Designing a minibinder against a group II intron maturase domain

The chemical problem here is a surface on which greasy and aromatic side chains lie among lysines and arginines. A binder has to cover nonpolar groups without stranding charges or backbone amides away from water. The target is a group II intron maturase-specific domain-containing protein from Eubacteriales, possibly just one domain of it.

Target sequence: MFWRMLFMYFFIIKKYNDSTTKAKYLGFAFYYQFQEKKYRMKVPKKSLDKVKKKVRKLTSRKWSVSNSYKAKKIAEVVRGWINYFKIGSILTVSRKLDTVIRYRFRMCIWKHWKNPKTRYKNLVKLGISKKNARCAAGFHGYARVCRTKTVCYAMSNARLKKFGLLSAEEYLCKARCQVN

Starting binder, 70 residues: MSREEIVRRVEREAIRRGKEKLREYLGGNDNIEVTVEEVHDDGDEILLFLDGVDLDSGEKYLIAVLVFIN

Computed backbone of the complex, before any changes:
């Protein structure tokens, strides 16, 4: 597959000082790190923190809107962020963002199921063993249970995608293919 | 193909295309030199930093090359 989908993006930066180089290009920072004697390219931490905060607000379990509407608003925020930064080194960051998105959305689904009986029934319907479904359904705490293998298998990445939850990584790859 | 061989092929191509991009940036100046300064391979993306020199003017350039494979 290597030979079919290789993409290269080029950034040319004029040097003004051989001992120290700092430059900003399209919202990215390029700098020479003297401690490690290496050049760096990264998205500003503030920008990443801001998009994560927006995702957390949009997945508030106290926000009285449908999970479908939450997925729509998440997609709007994430697409905007990806479109702006797509020509930079953001694949790893996009995967980390997806982890946050999926974890937060699973908690919203878990709350939507409300009680242990419904949670048990839905987990079994999604292919979880009766033993594991009983254990998870009796679990206290949205955050803890949605980290378990049981809930992650039941609410798999593929199932979340079918529900309409955007993947930052998948959107990034699509957006990069359109540019190149 | 090993990851090391993939990186070597990517490096060669990045130099070739980096020379072309720098030449275009300089208005067609062919009297340039491009060499690899750093290669970062984190297993997902490859980031190369190339040093470019306009041999006529002595101006120096950093060429960052982001490579990804689907």
């Amino acid at each position: 597959m290597f030979w079919r989908m290789l993409f290269m993006y080029f950034f040319i930066i004029k040097k003004y000082n051989d001992s120290t180089t700092k430059a900003k290009y399209l919202g990215f920072a390029f700098y020479y790190q003297f401690q490690e004697k290496k050049y760096r390219m990264k998205v500003p931490k503030k920008s990443l923190d801001k998009v994560k905060k927006k995702v957390r607000k949009l997945t508030s379990r106290k926000w009285s809107v449908s999970n479908s509407y939450k997925a729509k608003k998440i997609a709007e925020v994430v697409r905007g962020w990806i479109n702006y930064f797509k020509i930079g080194s953001i694949l790893t960051v996009s995967r980390k963002l997806d982890t946050v998105i999926r974890y937060r959305f699973r908690m919203c689904i878990w709350k939507h199921w409300k009680n242990p009986k419904t949670r048990y029934k839905n987990l079994v319907k999604l292919g979880i063993s009766k033993k594991n479904a009983r254990c998870a359904a009796g679990f206290h705490g949205y955050a803890r249970v949605c980290r378990t293998k049981t809930v992650c298998y039941a609410m798999s990445n593929a199932r979340l995608k079918k529900f309409g939850l955007l993947s930052a990584e998948e959107y990034l790859c699509k957006a990069r293919c359109q540019v190149n | 193909m090993s990851r090391e061989e993939i990186v070597r092929r990517v490096e060669r191509e990045a130099i070739r295309r980096g020379k072309e991009k720098l030449r275009e940036y300089l208005g067609g100046n062919d009297n340039i030199e491009v060499t690899v300064e750093e290669v970062h391979d984190d297993g997902d993306e490859i980031l190369l930093f190339l040093d470019g020199v306009d041999l006529d003017s002595g101006e120096k350039y950093l060429i960052a090359v982001l490579v990804f494979i689907n």

All structures and binding outcomes here are computed predictions, and none has been measured. Each candidate is made from the current lead, the best design so far, and is compared with it. Substitutions are always in the binder, and target residues are identified as such. The starting design is the first lead, and it cannot be placed on the target with confidence.

Candidate 1. The binder bearing D44N and L66M is predicted to engage the target about as tightly as the current lead does. D44N removes a negative charge from a loop, and L66M puts a more flexible hydrophobic side chain on strand 3. Neither design has a reliable placement, so there are no contacts to compare. The lead stays.

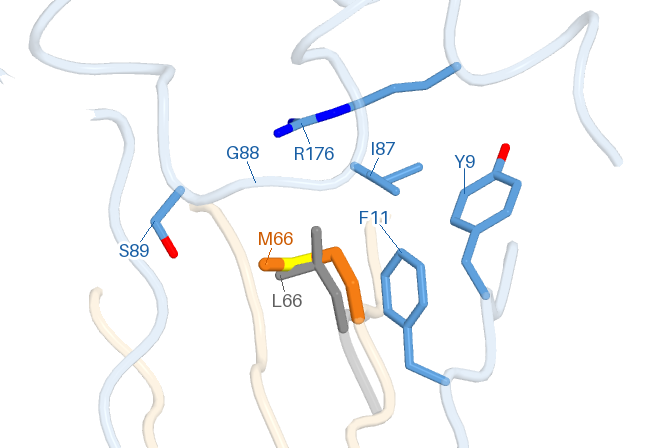
L66M near target Y9, F11 and I87, with the old side chain gray, the new one orange and target residues blue, as in all the close-ups. These views use one predicted model apiece and draw its polar contacts as dashes; the text follows the consensus of the predictions, so the two can differ.

Candidate 2. The predicted effect of G18N and E38R on binding is a reduction. The first adds a polar side chain to helix 1, and the second reverses a charge on strand 1. Extra positive charge may suit a basic target poorly, but without a settled pose the cause is open. Both are dropped.

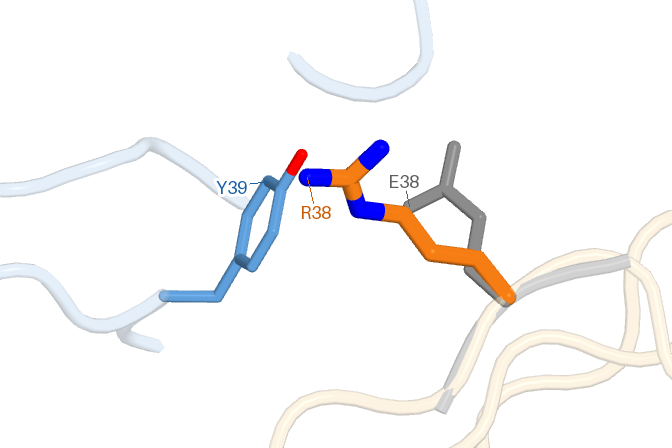
E38R beside target Y39, with the two designs superposed.

Candidate 3. F49I and L66I leave the modelled binder no more or less sticky toward the target. Both install isoleucine, whose branched side chain generally suits strands, here strands 2 and 3. The docking remains uncertain, and neither is kept.

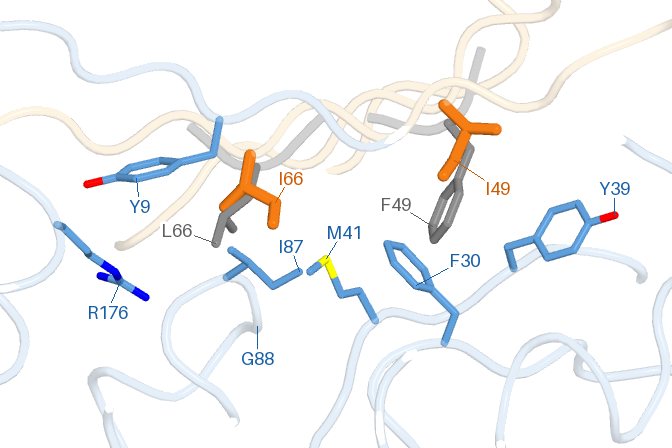
F49I and L66I among target Y9, F30, Y39 and M41.

Candidate 4. Introduced into this binder, H40N and K60R are a neutral change for predicted binding. Position 40 on strand 1 stays polar, and position 60 on strand 3 stays positive. No defined interface emerges from these modest swaps, and the lead is unchanged.

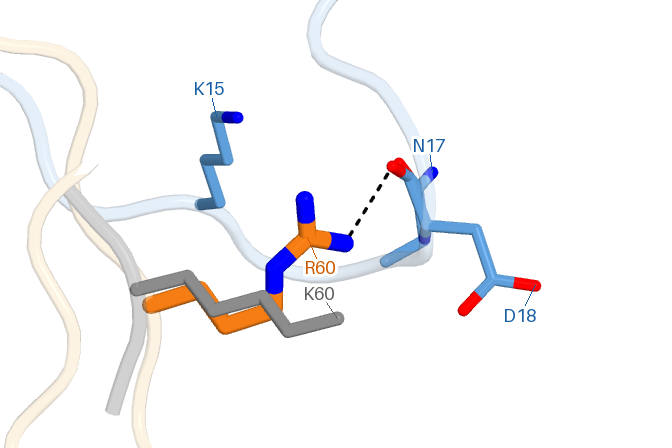
K60R near target K15, N17 and D18.

Candidate 5. With H40Q and E45L, predicted binding is probably indistinguishable from that of the current lead. Glutamine offers another polar group on strand 1, while leucine replaces an acid in a loop. Neither residue finds a dependable partner, and both are set aside.

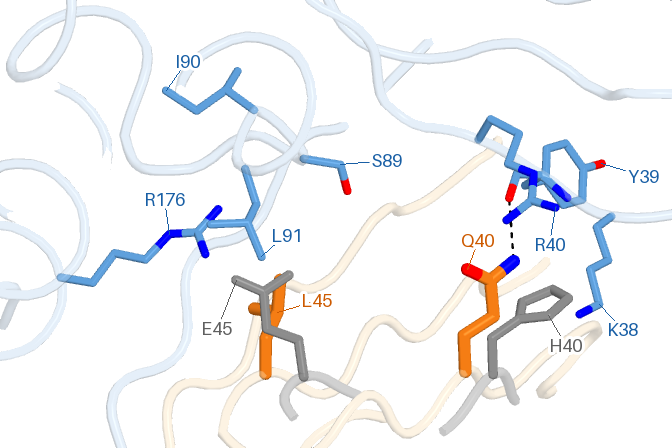
H40Q and E45L near target K38, R40, L91 and R176.

Candidate 6. Following E38W and H40Y, the complex shows essentially unchanged predicted binding. Large aromatic rings can bury much surface, but adding them to strand 1 does not settle the binder onto the target. The starting design still leads.

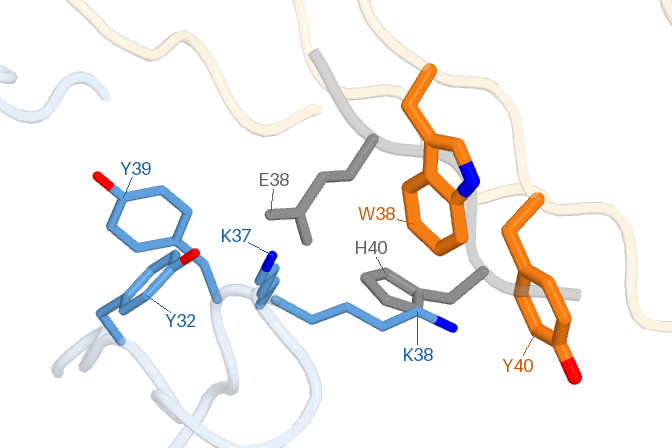
E38W and H40Y near target Y32, K37, K38 and Y39.

Candidate 7. The binder bearing A14D and I63N is expected to engage the target less tightly than the current lead does. Both replace nonpolar side chains with polar ones, in helix 1 and strand 3. That could disturb the binder's own packing, though no trustworthy contacts exist to support the idea. Neither is retained.

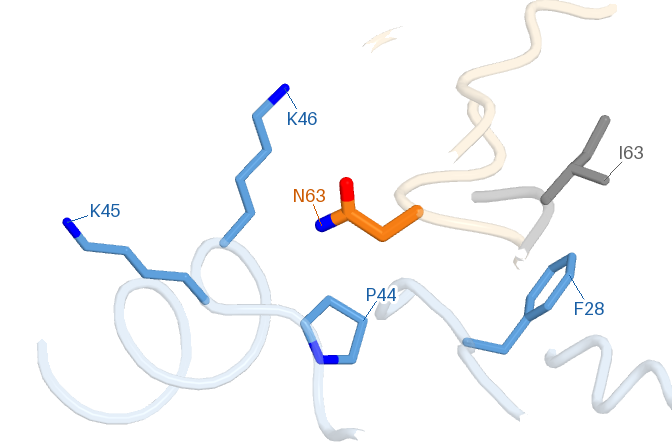
I63N near target F28, P44, K45 and K46, with the two designs superposed.

Candidate 8. The computed effect of L47A and F49I on binding is neutral. Both trim hydrophobic bulk from strand 2, and the lead stays. With the binder still unplaced, this result says little about what those positions would need in a formed interface.

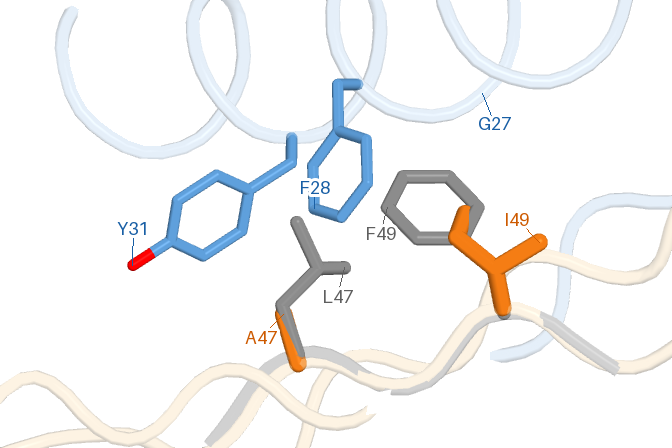
L47A and F49I near target G27, F28 and Y31, with the two designs superposed.

Candidate 9. E38P and Y61R render the modelled binder less sticky toward the target. Proline removes a backbone hydrogen-bond donor from strand 1, and arginine replaces an aromatic ring on strand 3 with a charge. Either could be responsible, and the unresolved pose cannot tell us which. Both are discarded.

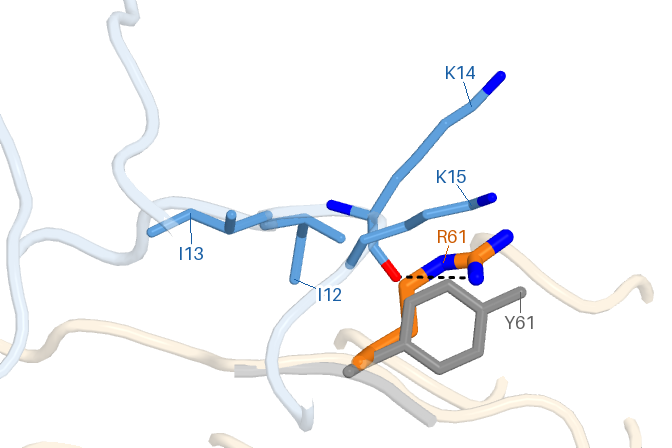
Y61R alongside target I12, I13, K14 and K15.

Candidate 10. Introduced together, K60R and V67A are an improvement for predicted binding, and a defined pose appears. Both lie on strand 3. R60 forms a backbone-to-backbone hydrogen bond with target K15 and packs against it, despite their like charges. A67 rests against target M8, where a small side chain may let the strands approach closely. K60R was neutral in candidate 4, which hints that V67A matters, but alanine is never tested alone. This pair becomes the current lead.

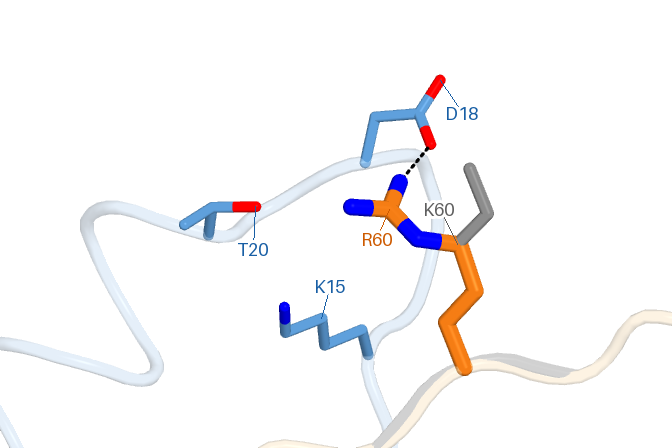
K60R near target K15, D18 and T20, with the two designs superposed.

Candidate 11. With K21Y and E38N, predicted binding is probably level with the current lead. On helix 1, K21 touches target F10, whereas tyrosine also reaches target F11 and I12. On strand 1, E38 gives up a salt bridge with target K24, and N38 instead packs on target K38 and hydrogen-bonds to the backbone of target Y39. Binder E37 and H40 pick up contacts there too. The gains may simply offset the lost ion pair, and neither substitution is carried forward from this candidate.

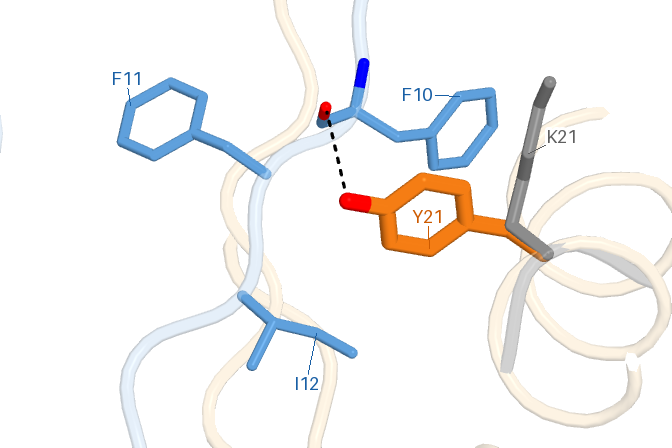
K21Y against target F10, F11 and I12, with the two designs superposed.

Candidate 12. Following E45L and F49M, the complex shows impaired predicted binding and loses its defined pose. In the lead, loop residue E45 hydrogen-bonds to target Q35 and forms a salt bridge with target K38, while F49 lies against target G27 and F28. Leucine can make neither polar interaction, and methionine lacks the flat ring, so either loss might explain the decline. The lead stays.

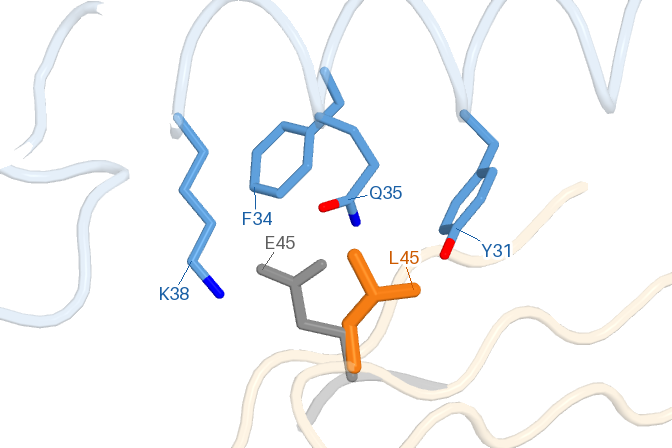
E45L near target Y31, F34, Q35 and K38, with the two designs superposed.

Candidate 13. The binder bearing E38N and L66P is predicted to engage the target far more tightly than the current lead does. N38 again trades target K24 for target K38 and the Y39 backbone. Position 66 keeps its backbone hydrogen bond with target Y9, but its packing moves from target Y31 and F34 to Y9, F11, M41 and G88. Binder V10 also gains target M8, while binder E37 and H40 meet target Y39 and K38. Proline cannot donate a backbone hydrogen bond, but its carbonyl can accept one, and its compact ring may fit this hydrophobic patch well. Since E38N was part of a neutral pair in candidate 11, proline is the likelier contributor, although it is not isolated. Both enter the lead.

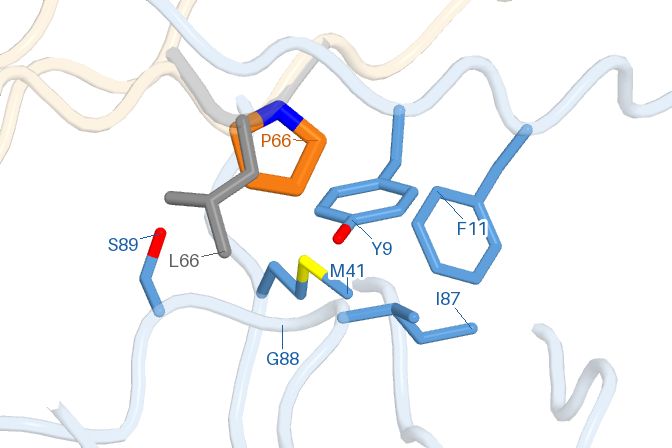
L66P among target Y9, F11, M41 and G88, with the two designs superposed.

Candidate 14. The predicted effect of R60K and A64E on binding is a large reduction, and no reliable pose survives. In the lead, R60 pairs with the backbone of target K15 and forms a salt bridge with target D18. A64 pairs with the backbone of target F11 and sits against the rings of target F11 and F30. Lysine keeps the charge at 60, so a carboxylate forced between those rings is the more plausible problem. Both are rejected.

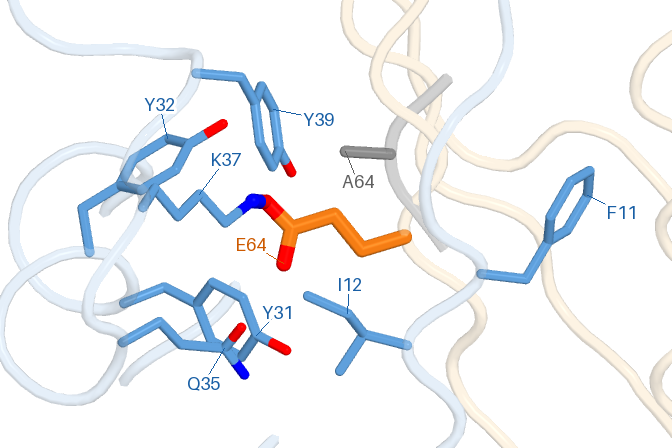
A64E near target F11, I12, Y31 and Y39.

Candidate 15. Y61R and I69L make the modelled binder much less sticky toward the target, and its placement becomes uncertain. In the lead, Y61 on strand 3 packs against target I12 and K14, while I69 only grazes target F2, M5 and L6. Arginine would remove the ring and put a positive charge beside that lysine. Y61R also featured in the decline of candidate 9, though it is never tested alone. The lead holds.

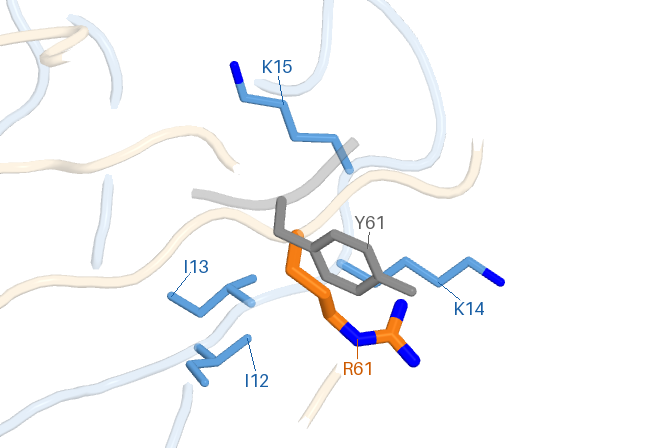
Y61R beside target I12, I13, K14 and K15, with the two designs superposed.

Candidate 16. Introduced into the current lead, N38L and D44P are a major setback for predicted binding, leaving no dependable pose. Leucine cannot reproduce the side-chain hydrogen bonding available to N38, which bonds to the backbone of target Y39. Proline removes the acid with which D44, packed against target L91, forms a salt bridge to target R95, and it also constrains the loop. Their shares of the loss cannot be separated, and neither is kept.

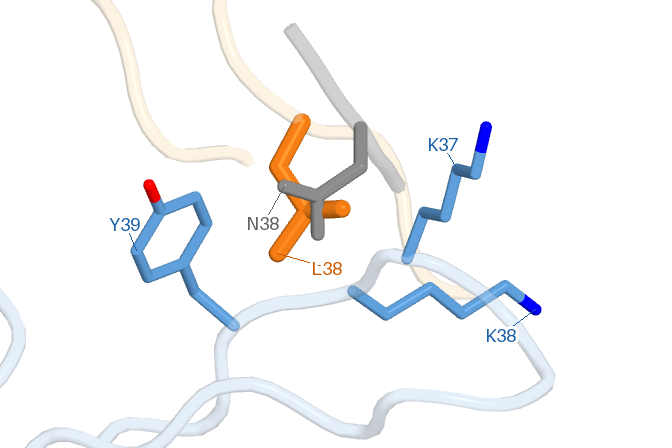
N38L near target K37, K38 and Y39.

Candidate 17. With E13D and A64P, predicted binding is probably tighter than in the current lead. P64 keeps the backbone bond to target F11 and the packing on target F11 and F30, and adds target I13. A slightly larger nonpolar residue may fill this space while avoiding the charge that glutamate brought. On helix 1, the shorter D13 keeps target M8 but releases target W3 and L6, and binder M1, I6 and V10 now meet W3. Binder I6 loses target F2, I63 loses target I12, and N70 loses its backbone bond to target M5. Credit belongs to the pair, which becomes the lead.

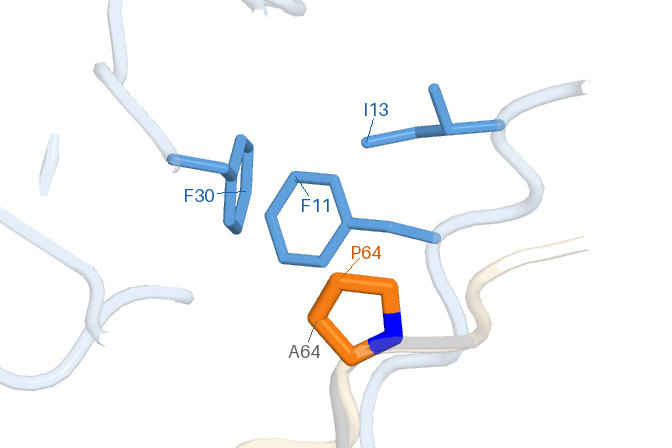
A64P against target F11, I13 and F30.

Candidate 18. Following M1L and L62M, the complex shows greatly impaired predicted binding. Binder M1 packs on target W3, but L1 holds no lasting contact, and binder I6 and V10 lose W3 as well. V10 also leaves target M5. On strand 3, M62 keeps the backbone bond to target I13 and the contact with target Y39, but packs on I13 in place of target K15. Binder V10 and I69 gain target L6, and N70 regains its bond to target M5. Uncovering the tryptophan may outweigh these gains, although either substitution could contribute. Both are dropped.

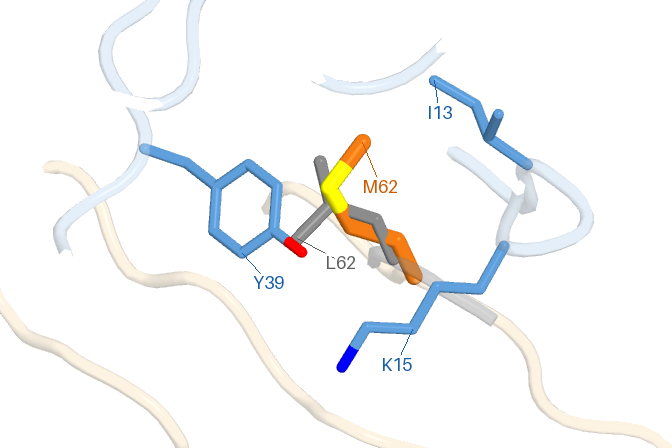
L62M near target I13, K15 and Y39.

The best design overall is candidate 17, which carries E13D, E38N, K60R, A64P, L66P and V67A. It has a confidently modelled interface and is predicted to bind far better than the starting design.

Final sequence: MSREEIVRRVERDAIRRGKEKLREYLGGNDNIEVTVENVHDDGDEILLFLDGVDLDSGERYLIPVPAFIN

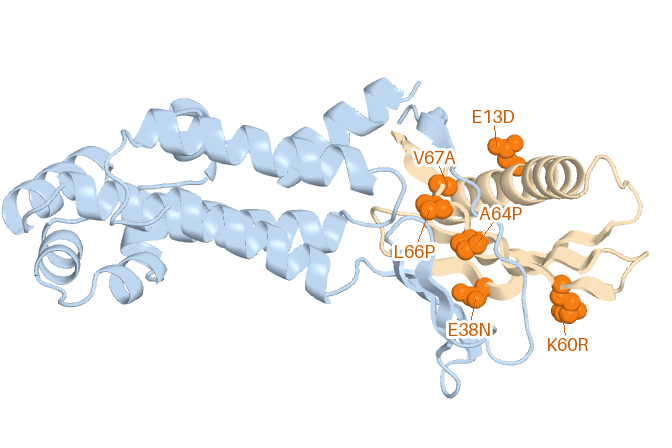
The whole final complex, with the target pale blue, the binder pale orange and side chains that differ from the start as orange spheres.

The predictions favor a binder that lays a strand along target residues 4 to 15, with backbone hydrogen bonds from binder positions 60, 62, 64, 66, 68 and 70. They favor compact nonpolar side chains at its center: proline at 64 against target F11, I13 and F30, proline at 66 against target F11, M41 and I87, and alanine at 67 against target M8. Larger hydrophobic residues flank these, with binder Y61 on target I12 and K14, L62 and F49 on target Y39, and F68 on target F7. Binder M1, I6 and V10 cover target W3.

Around this core, the models favor matched polar groups. Binder N38 and H40 hydrogen-bond to the backbone of target Y39, and the binder acids D44, E45, D51 and E59 pair with target R95, R176, K15 and K14, respectively. The predictions argue against charge at 64, a positive residue in place of Y61, stripping the polar groups from 38, 44 and 45, and uncovering target W3. Because every candidate changes two residues, these preferences for individual positions remain inferences.